# An antibody Fv against an RlpA-like barrel protein

A tryptophan set in a glycine-rich loop is the landmark of this site on the RlpA-like double-psi beta-barrel domain-containing protein of *Hapsidospora chrysogenum*. The binder is an antibody Fv. All structures and outcomes here are model predictions, and none has been checked by experiment.

Target sequence, possibly a single domain: MKVTFFAQILALASLALGAPHPSDPETTAAKGRATWFHPALGACGWNHGDGDMITAVSHIRFDAFRPCGRNIRVKGPAGEAVVTVVDRCTGCARDDLDLSPVAFKKTVGDLGKGHDQVSWGWA

Starting design: VH: QVQLVQSGAEVKKPGASVKVSCKASGYIFLFSGMNWVRQAPGQGLEWIGWINLFNGKTKYNEKFKGRVTMTRDTSISTAYMELSRLRSDDTAVYYCATAVYLDGRLKFYWGQGTLVTVSS VL: DIQMTQSPSSLSASVGDRVTITCKASQNIYKALAWFQQKPGKAPKALIYSASTLQSGVPSRFSGSGSGTDFTLTISSLQPEDFATYYCQQLRYIPLTFGQGTKLEIK

Computed backbone of the complex, before any changes:
Amino acid sequence: MKVTFFAQILALASLALGAPHPSDPETTAAKGRATWFHPALGACGWNHGDGDMITAVSHIRFDAFRPCGRNIRVKGPAGEAVVTVVDRCTGCARDDLDLSPVAFKKTVGDLGKGHDQVSWGWA
Amino acid sequence: QVQLVQSGAEVKKPGASVKVSCKASGYIFLFSGMNWVRQAPGQGLEWIGWINLFNGKTKYNEKFKGRVTMTRDTSISTAYMELSRLRSDDTAVYYCATAVYLDGRLKFYWGQGTLVTVSS
Amino acid sequence: DIQMTQSPSSLSASVGDRVTITCKASQNIYKALAWFQQKPGKAPKALIYSASTLQSGVPSRFSGSGSGTDFTLTISSLQPEDFATYYCQQLRYIPLTFGQGTKLEIK
């Protein structure tokens, strides 16, 4: 419901005025599948590596809200971490995350697991 | 419509400094990084460094560490690269370049280049 | 630093030829590779990123392939406007190094 206001604000973002990027007010807790990838140049135009605490979010959330630079708290079977959104995941369902290797290890565990369920929200 | 416009050519003496500007338009400046790349006459491309336009953090090629400073002014959508203690082998065209997420994909844009000549 | 080695350094080819340019990384860069075209006196233009993703507006005769250390740019049917120098760049590890370039001359 409220996503339409936020998405419209983001779509109208004429940020020449220096306004802060819009936030997704409806994402206070989400559940999805976490995978991992090797970061490089991401959709936010920034370069990151395996040791950075970062994530990609789904194309659905990225395209609607452009959450570049926002932090999220991710909770998984191995623990929790705060990560920064830096990239767009084309193969993700709406609430899935694609984590850096270090972030995956801290929240899900061994990279060989490939994926597991996590919960997350804006930090 | 995305455009990167660089400052004009410069002639410098050895030991001087140069500061090249790169003004961006047609996209959200904060949602990108600015790379600086140079090309000596008849030579290939050499990456100098990168600045995160959102937070101002920089990463430099170690070859230039101690001589290069990258900054930005978000109020005028402009990135800067300053190279100090110039030598004759710093003569090159200096480019700014960025990757911007537009229309569902990353698009790469380059400035027109700034020739810096260091006469020995 | 990751060394990027292009082959060949130069070549001559005729309109209609299939042209292949290779780029080898000194260590695994996964798919973090871009290809650029540069014409004399002009800034480079991106052709491909992420090893195989074609940039908007780039003709479909251009394609990229590879992962890990070995990457290929292919022009399936060379056109007169393809006369240029081609560079690969790795985007995985700082410094974000370029290959030395491949100059393509049209016969």

Numbering runs sequentially along each chain rather than by an antibody scheme. Binder residues are labelled VH or VL. The tryptophan, target W46, shares its loop with target L41 and N47, and target F62, R66 and R88 form a neighbouring patch. Each trial makes a swap in the baseline, the best design so far.

## Trial 1: VH F108L

With VH F108L, the Fv is expected to be a much weaker binder. The original CDR-H3 phenylalanine rests against target L41, while the variant yields no reliable pose. Leucine is also hydrophobic, but may be too small to replace the ring.

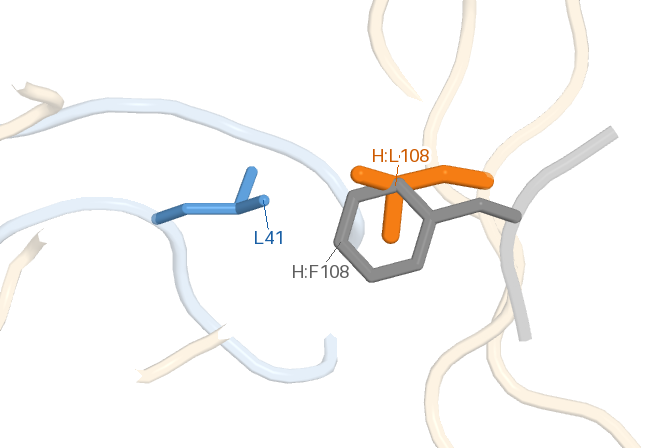
VH F108L beside target L41, with the old side chain gray, the new one orange and the target blue. The close-ups each come from a single predicted structure, whose polar contacts are dashed; some don't hold up in repeat predictions, and the text doesn't count them.

## Trial 2: VL L91I

VL L91I ranks far lower. In CDR-L3, the leucine touches target L41 and its backbone hydrogen-bonds to target N47. With isoleucine, the complex cannot be modelled with confidence. The two are equal in size, so branching closer to the backbone may be the problem.

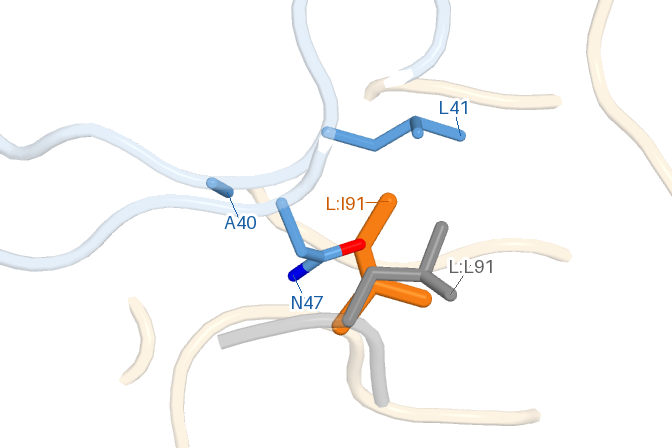
VL L91I with target A40, L41 and N47.

## Trial 3: VH Y101K

VH Y101K is predicted to destabilize the complex severely. This CDR-H3 tyrosine lies against target A43, F62, R66 and R88, and hydrogen-bonds to the last. Lysine leaves no dependable pose, plausibly because it removes the ring and brings a positive charge near the arginines.

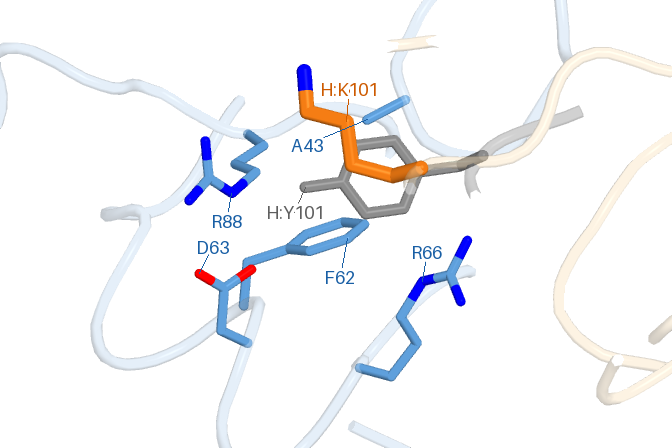
VH Y101K among target A43, F62, R66 and R88.

## Trial 4: VL L96Q

VL L96Q ranks lower. The CDR-L3 leucine only grazes target N47, yet glutamine makes the pose uncertain. So light a contact does not explain the loss.

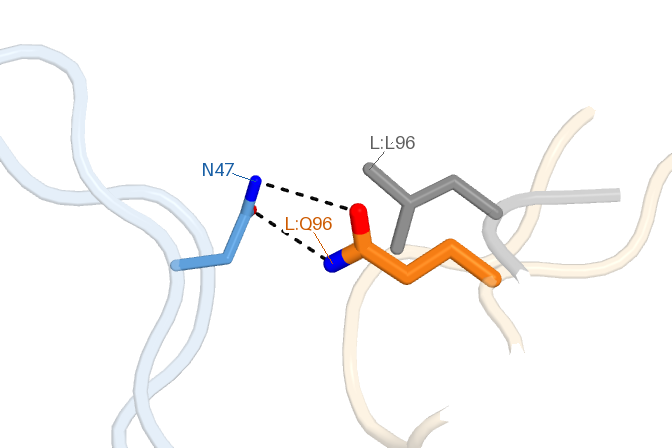
VL L96Q near target N47.

## Trial 5: VL R92K

VL R92K is predicted to stabilize the complex and becomes the baseline. The CDR-L3 arginine forms a salt bridge with target D50. Lysine keeps that bridge and adds a hydrogen bond to the backbone of target P39, suggesting that its compact charged tip fits better between these partners.

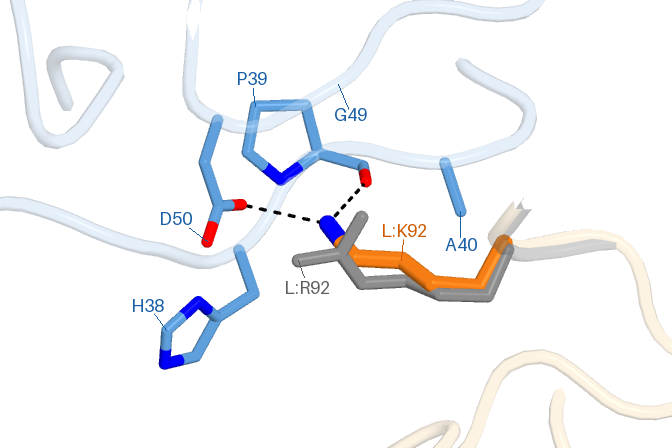
VL R92K with target P39 and D50.

## Trial 6: VH Y101F

VH Y101F ranks higher and is carried forward. Phenylalanine retains the contacts with target A43, F62, R66 and R88, along with a backbone hydrogen bond to R66. The hydrogen bond to R88 disappears with the hydroxyl. The patch appears to favor the ring itself, and the lost bond may not have repaid the cost of taking a hydroxyl out of water.

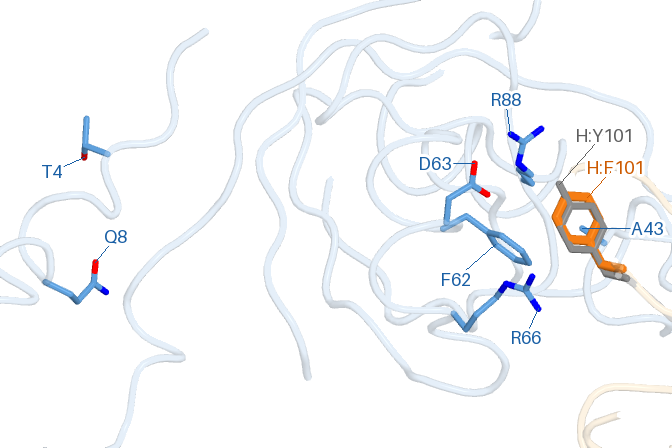
VH Y101F among target A43, F62, R66 and R88.

## Trial 7: VL L91F

A much weaker binder is expected from VL L91F. In the current baseline, the leucine's only steady contact is its backbone hydrogen bond to target N47. Phenylalanine keeps this and adds contact with target A40 and L41, so the contacts do not account for the drop. Together with the isoleucine result, this suggests a space closely fitted to leucine.

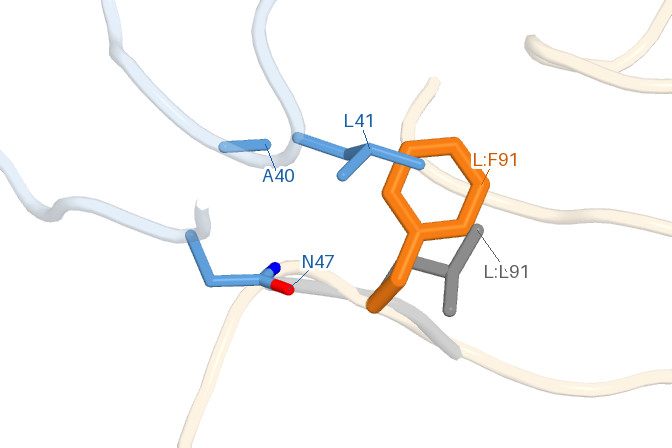
VL L91F with target A40, L41 and N47, the old binder superimposed on the new pose.

## Trial 8: VH W50L

VH W50L is expected to give a stronger binder, and it joins the baseline. The CDR-H2 tryptophan leans on target W46, whereas leucine sits against target N47. Nearby, VH N52 gains a hydrogen bond to target W46, and VH K59 gains one to the backbone of target N47. The smaller side chain may let the loop settle against these polar partners.

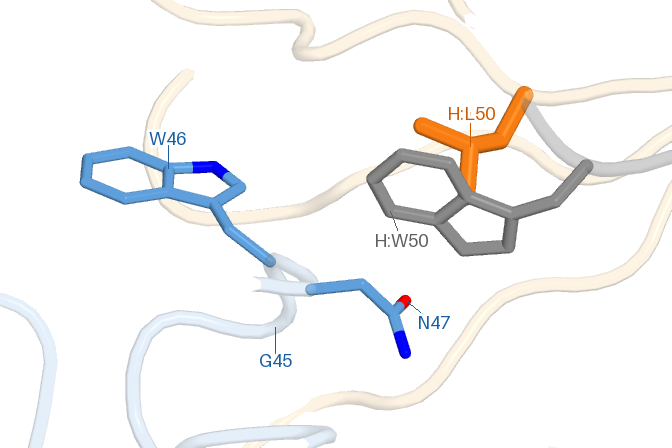
VH W50L beside target G45, W46 and N47.

## Trial 9: VH N52H

VH N52H ranks far lower. In CDR-H2, asparagine both touches target W46 and hydrogen-bonds to it, while histidine only touches it. VH F31 also loses target C68, although contacts appear elsewhere, including VL L91 with target L41. The bulkier ring probably fits less well than the small amide.

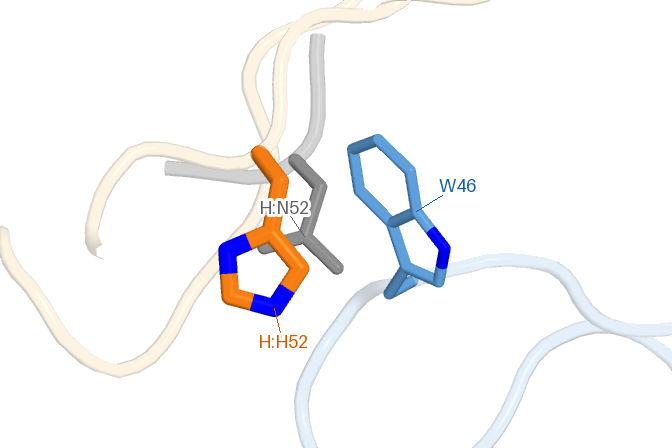
VH N52H beside target W46.

## Trial 10: VL Y30T

VL Y30T is predicted to destabilize the complex. The CDR-L1 tyrosine lies against target H38, but threonine makes no lasting contact with the target. The hydrogen bond from VH N52 to target W46 also goes. Threonine seems too short to replace the ring contact.

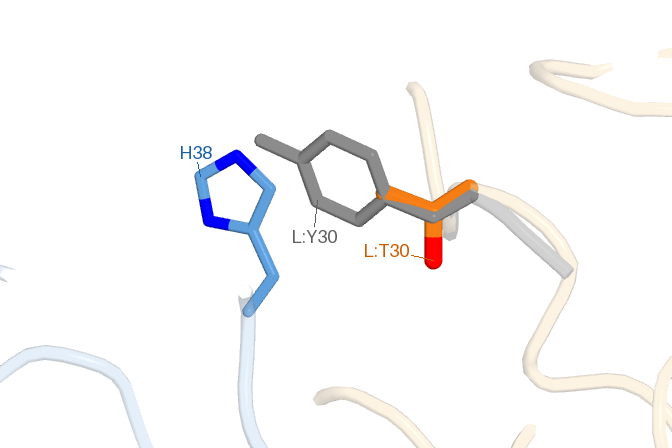
VL Y30T near target H38.

## Trial 11: VH L106Y

For VH L106Y, the prediction is a much weaker binder. The CDR-H3 leucine nestles against target L41 and A43. Tyrosine instead contacts target G42 and A43 and hydrogen-bonds to the backbone from L41 to A43. The pose shifts and, despite gains elsewhere, VH A99 loses target L41. The new bonds apparently cannot offset a poorer overall fit.

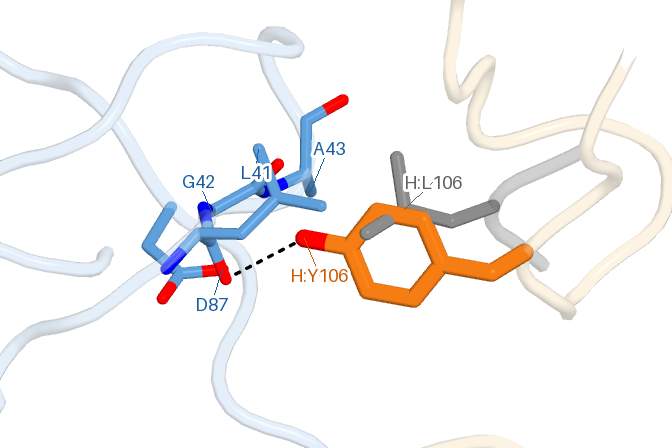
VH L106Y with target L41, G42 and A43.

## Trial 12: VL Y30R

VL Y30R ranks lower. Arginine reaches target H38 as tyrosine does, though the bond between VH N52 and target W46 is again lost. Reach alone seems insufficient, and a rigid ring may suit the histidine better than a flexible, charged chain.

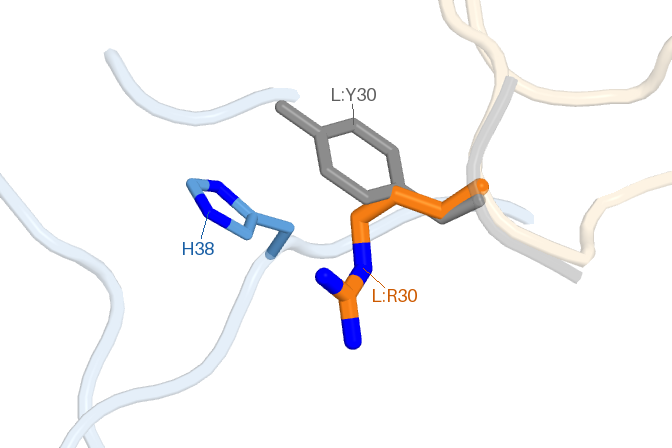
VL Y30R beside target H38.

## Trial 13: VH S32I

VH S32I is predicted to destabilize the complex greatly. The backbone of this CDR-H1 serine hydrogen-bonds to target C44 and W46. Isoleucine touches both but loses the bonds, and the pose moves. VH L50 and K59 now meet target W46, while VH F54 leaves it, VH N52 loses its bond to it, and VH F31 leaves target C68. A bulky side chain probably blocks the close approach that backbone pairing requires.

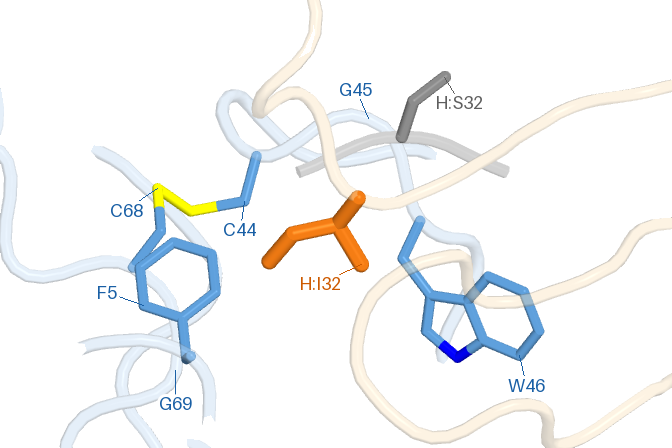
VH S32I with target C44, W46 and C68.

## Trial 14: VH G104Y

VH G104Y is expected to make a stronger binder and becomes the baseline. The CDR-H3 glycine merely brushes target R88, whereas tyrosine extends to lie against target D63. VH L30 gains a backbone hydrogen bond to target W46 as VH N52 loses its own bond there. The benefit may come from covering unused surface with a partly polar side chain.

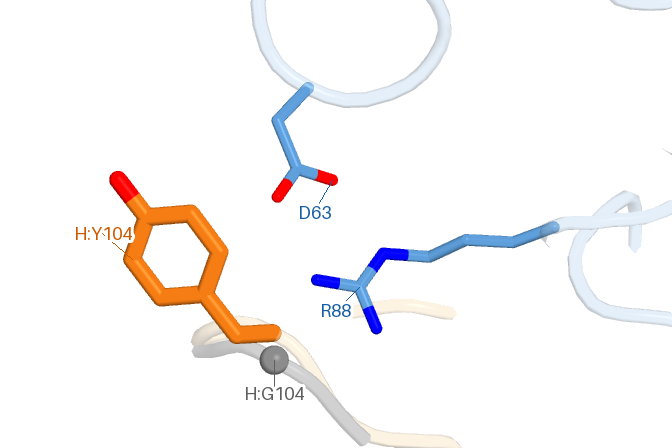
VH G104Y with target D63 and R88.

## Trial 15: VL Y30D

VL Y30D is predicted to destabilize the complex. Aspartate scarcely reaches target H38, and VL K92 loses its hydrogen bond to the backbone of target P39. Like threonine and arginine, it lacks the aromatic face that this position seems to prefer.

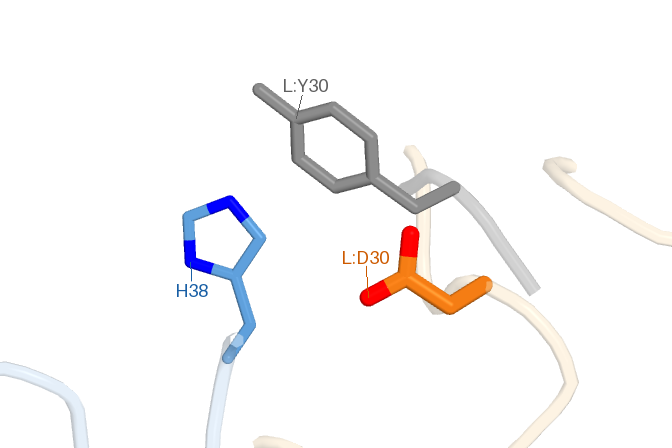
VL Y30D near target H38.

## Trial 16: VH L106F

VH L106F ranks lower. Phenylalanine keeps leucine's contacts with target L41 and A43 and adds G42, while target R66 trades its contact with VH F101 for one with VH F31. Both rings tried at this position fall below leucine, which suggests crowding.

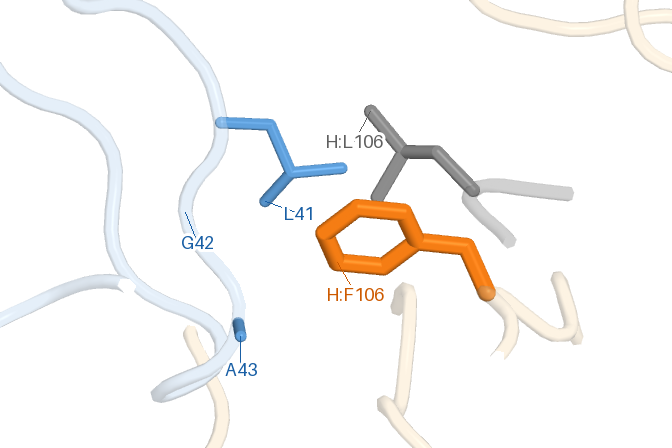
VH L106F with target L41, G42 and A43.

## Trial 17: VH F101M

With VH F101M, a much weaker binder is expected. Methionine touches the same target residues, A43, F62, R66 and R88, and gains a backbone hydrogen bond to R66. VH L30 loses its bond to target W46, while VH N52 regains one. These contacts do not explain so large a fall. Across all four residues seen here, the likeliest requirement is a flat ring, which can stack against phenylalanine and arginine.

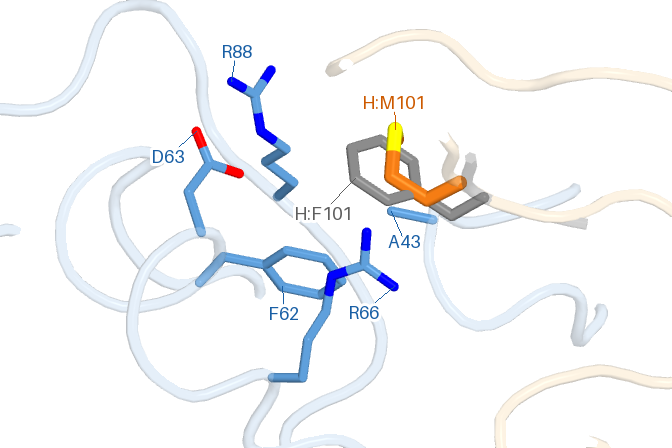
VH F101M among target A43, F62, R66 and R88.

## The final design

The best design carries VH W50L+Y101F+G104Y and VL R92K. It ranks far higher than the start, and its interface is modelled with confidence.

Final design: VH: QVQLVQSGAEVKKPGASVKVSCKASGYIFLFSGMNWVRQAPGQGLEWIGLINLFNGKTKYNEKFKGRVTMTRDTSISTAYMELSRLRSDDTAVYYCATAVFLDYRLKFYWGQGTLVTVSS VL: DIQMTQSPSSLSASVGDRVTITCKASQNIYKALAWFQQKPGKAPKALIYSASTLQSGVPSRFSGSGSGTDFTLTISSLQPEDFATYYCQQLKYIPLTFGQGTKLEIK

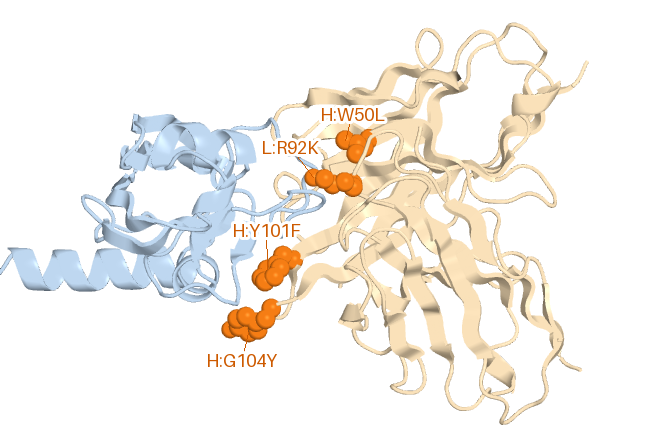
The final complex, with the target pale blue, the binder pale orange and the changed side chains as orange spheres.

## What this target wants

Along target G45 to N47, the predictions favor a close fit, with backbone hydrogen bonds from VH L30, S32 and G33 and a side-chain bond from VH K59. The rings of VH F31 and F54 flank target W46. Small polar residues are preferred at VH 32 and 52, and leucine over tryptophan at VH 50.

Around target L41, the models favor retaining the hydrophobic group of VH A99, L106 and F108, along with the nearby leucines VL 91 and 96. Aromatic rings are favored at VH 101 for the target F62 and arginine patch, with phenylalanine best, at VH 104 for target D63, and at VL 30 for target H38. Lysine at VL 92 serves both target D50 and the P39 backbone.

The predictions argue against added bulk at VH 32, 52 and 106, reshaping VL 91, polarity at VL 96, and removing the rings at VH 101, VH 108 or VL 30. They also caution against judging a swap by its new contacts, since several swaps that add them still rank lower.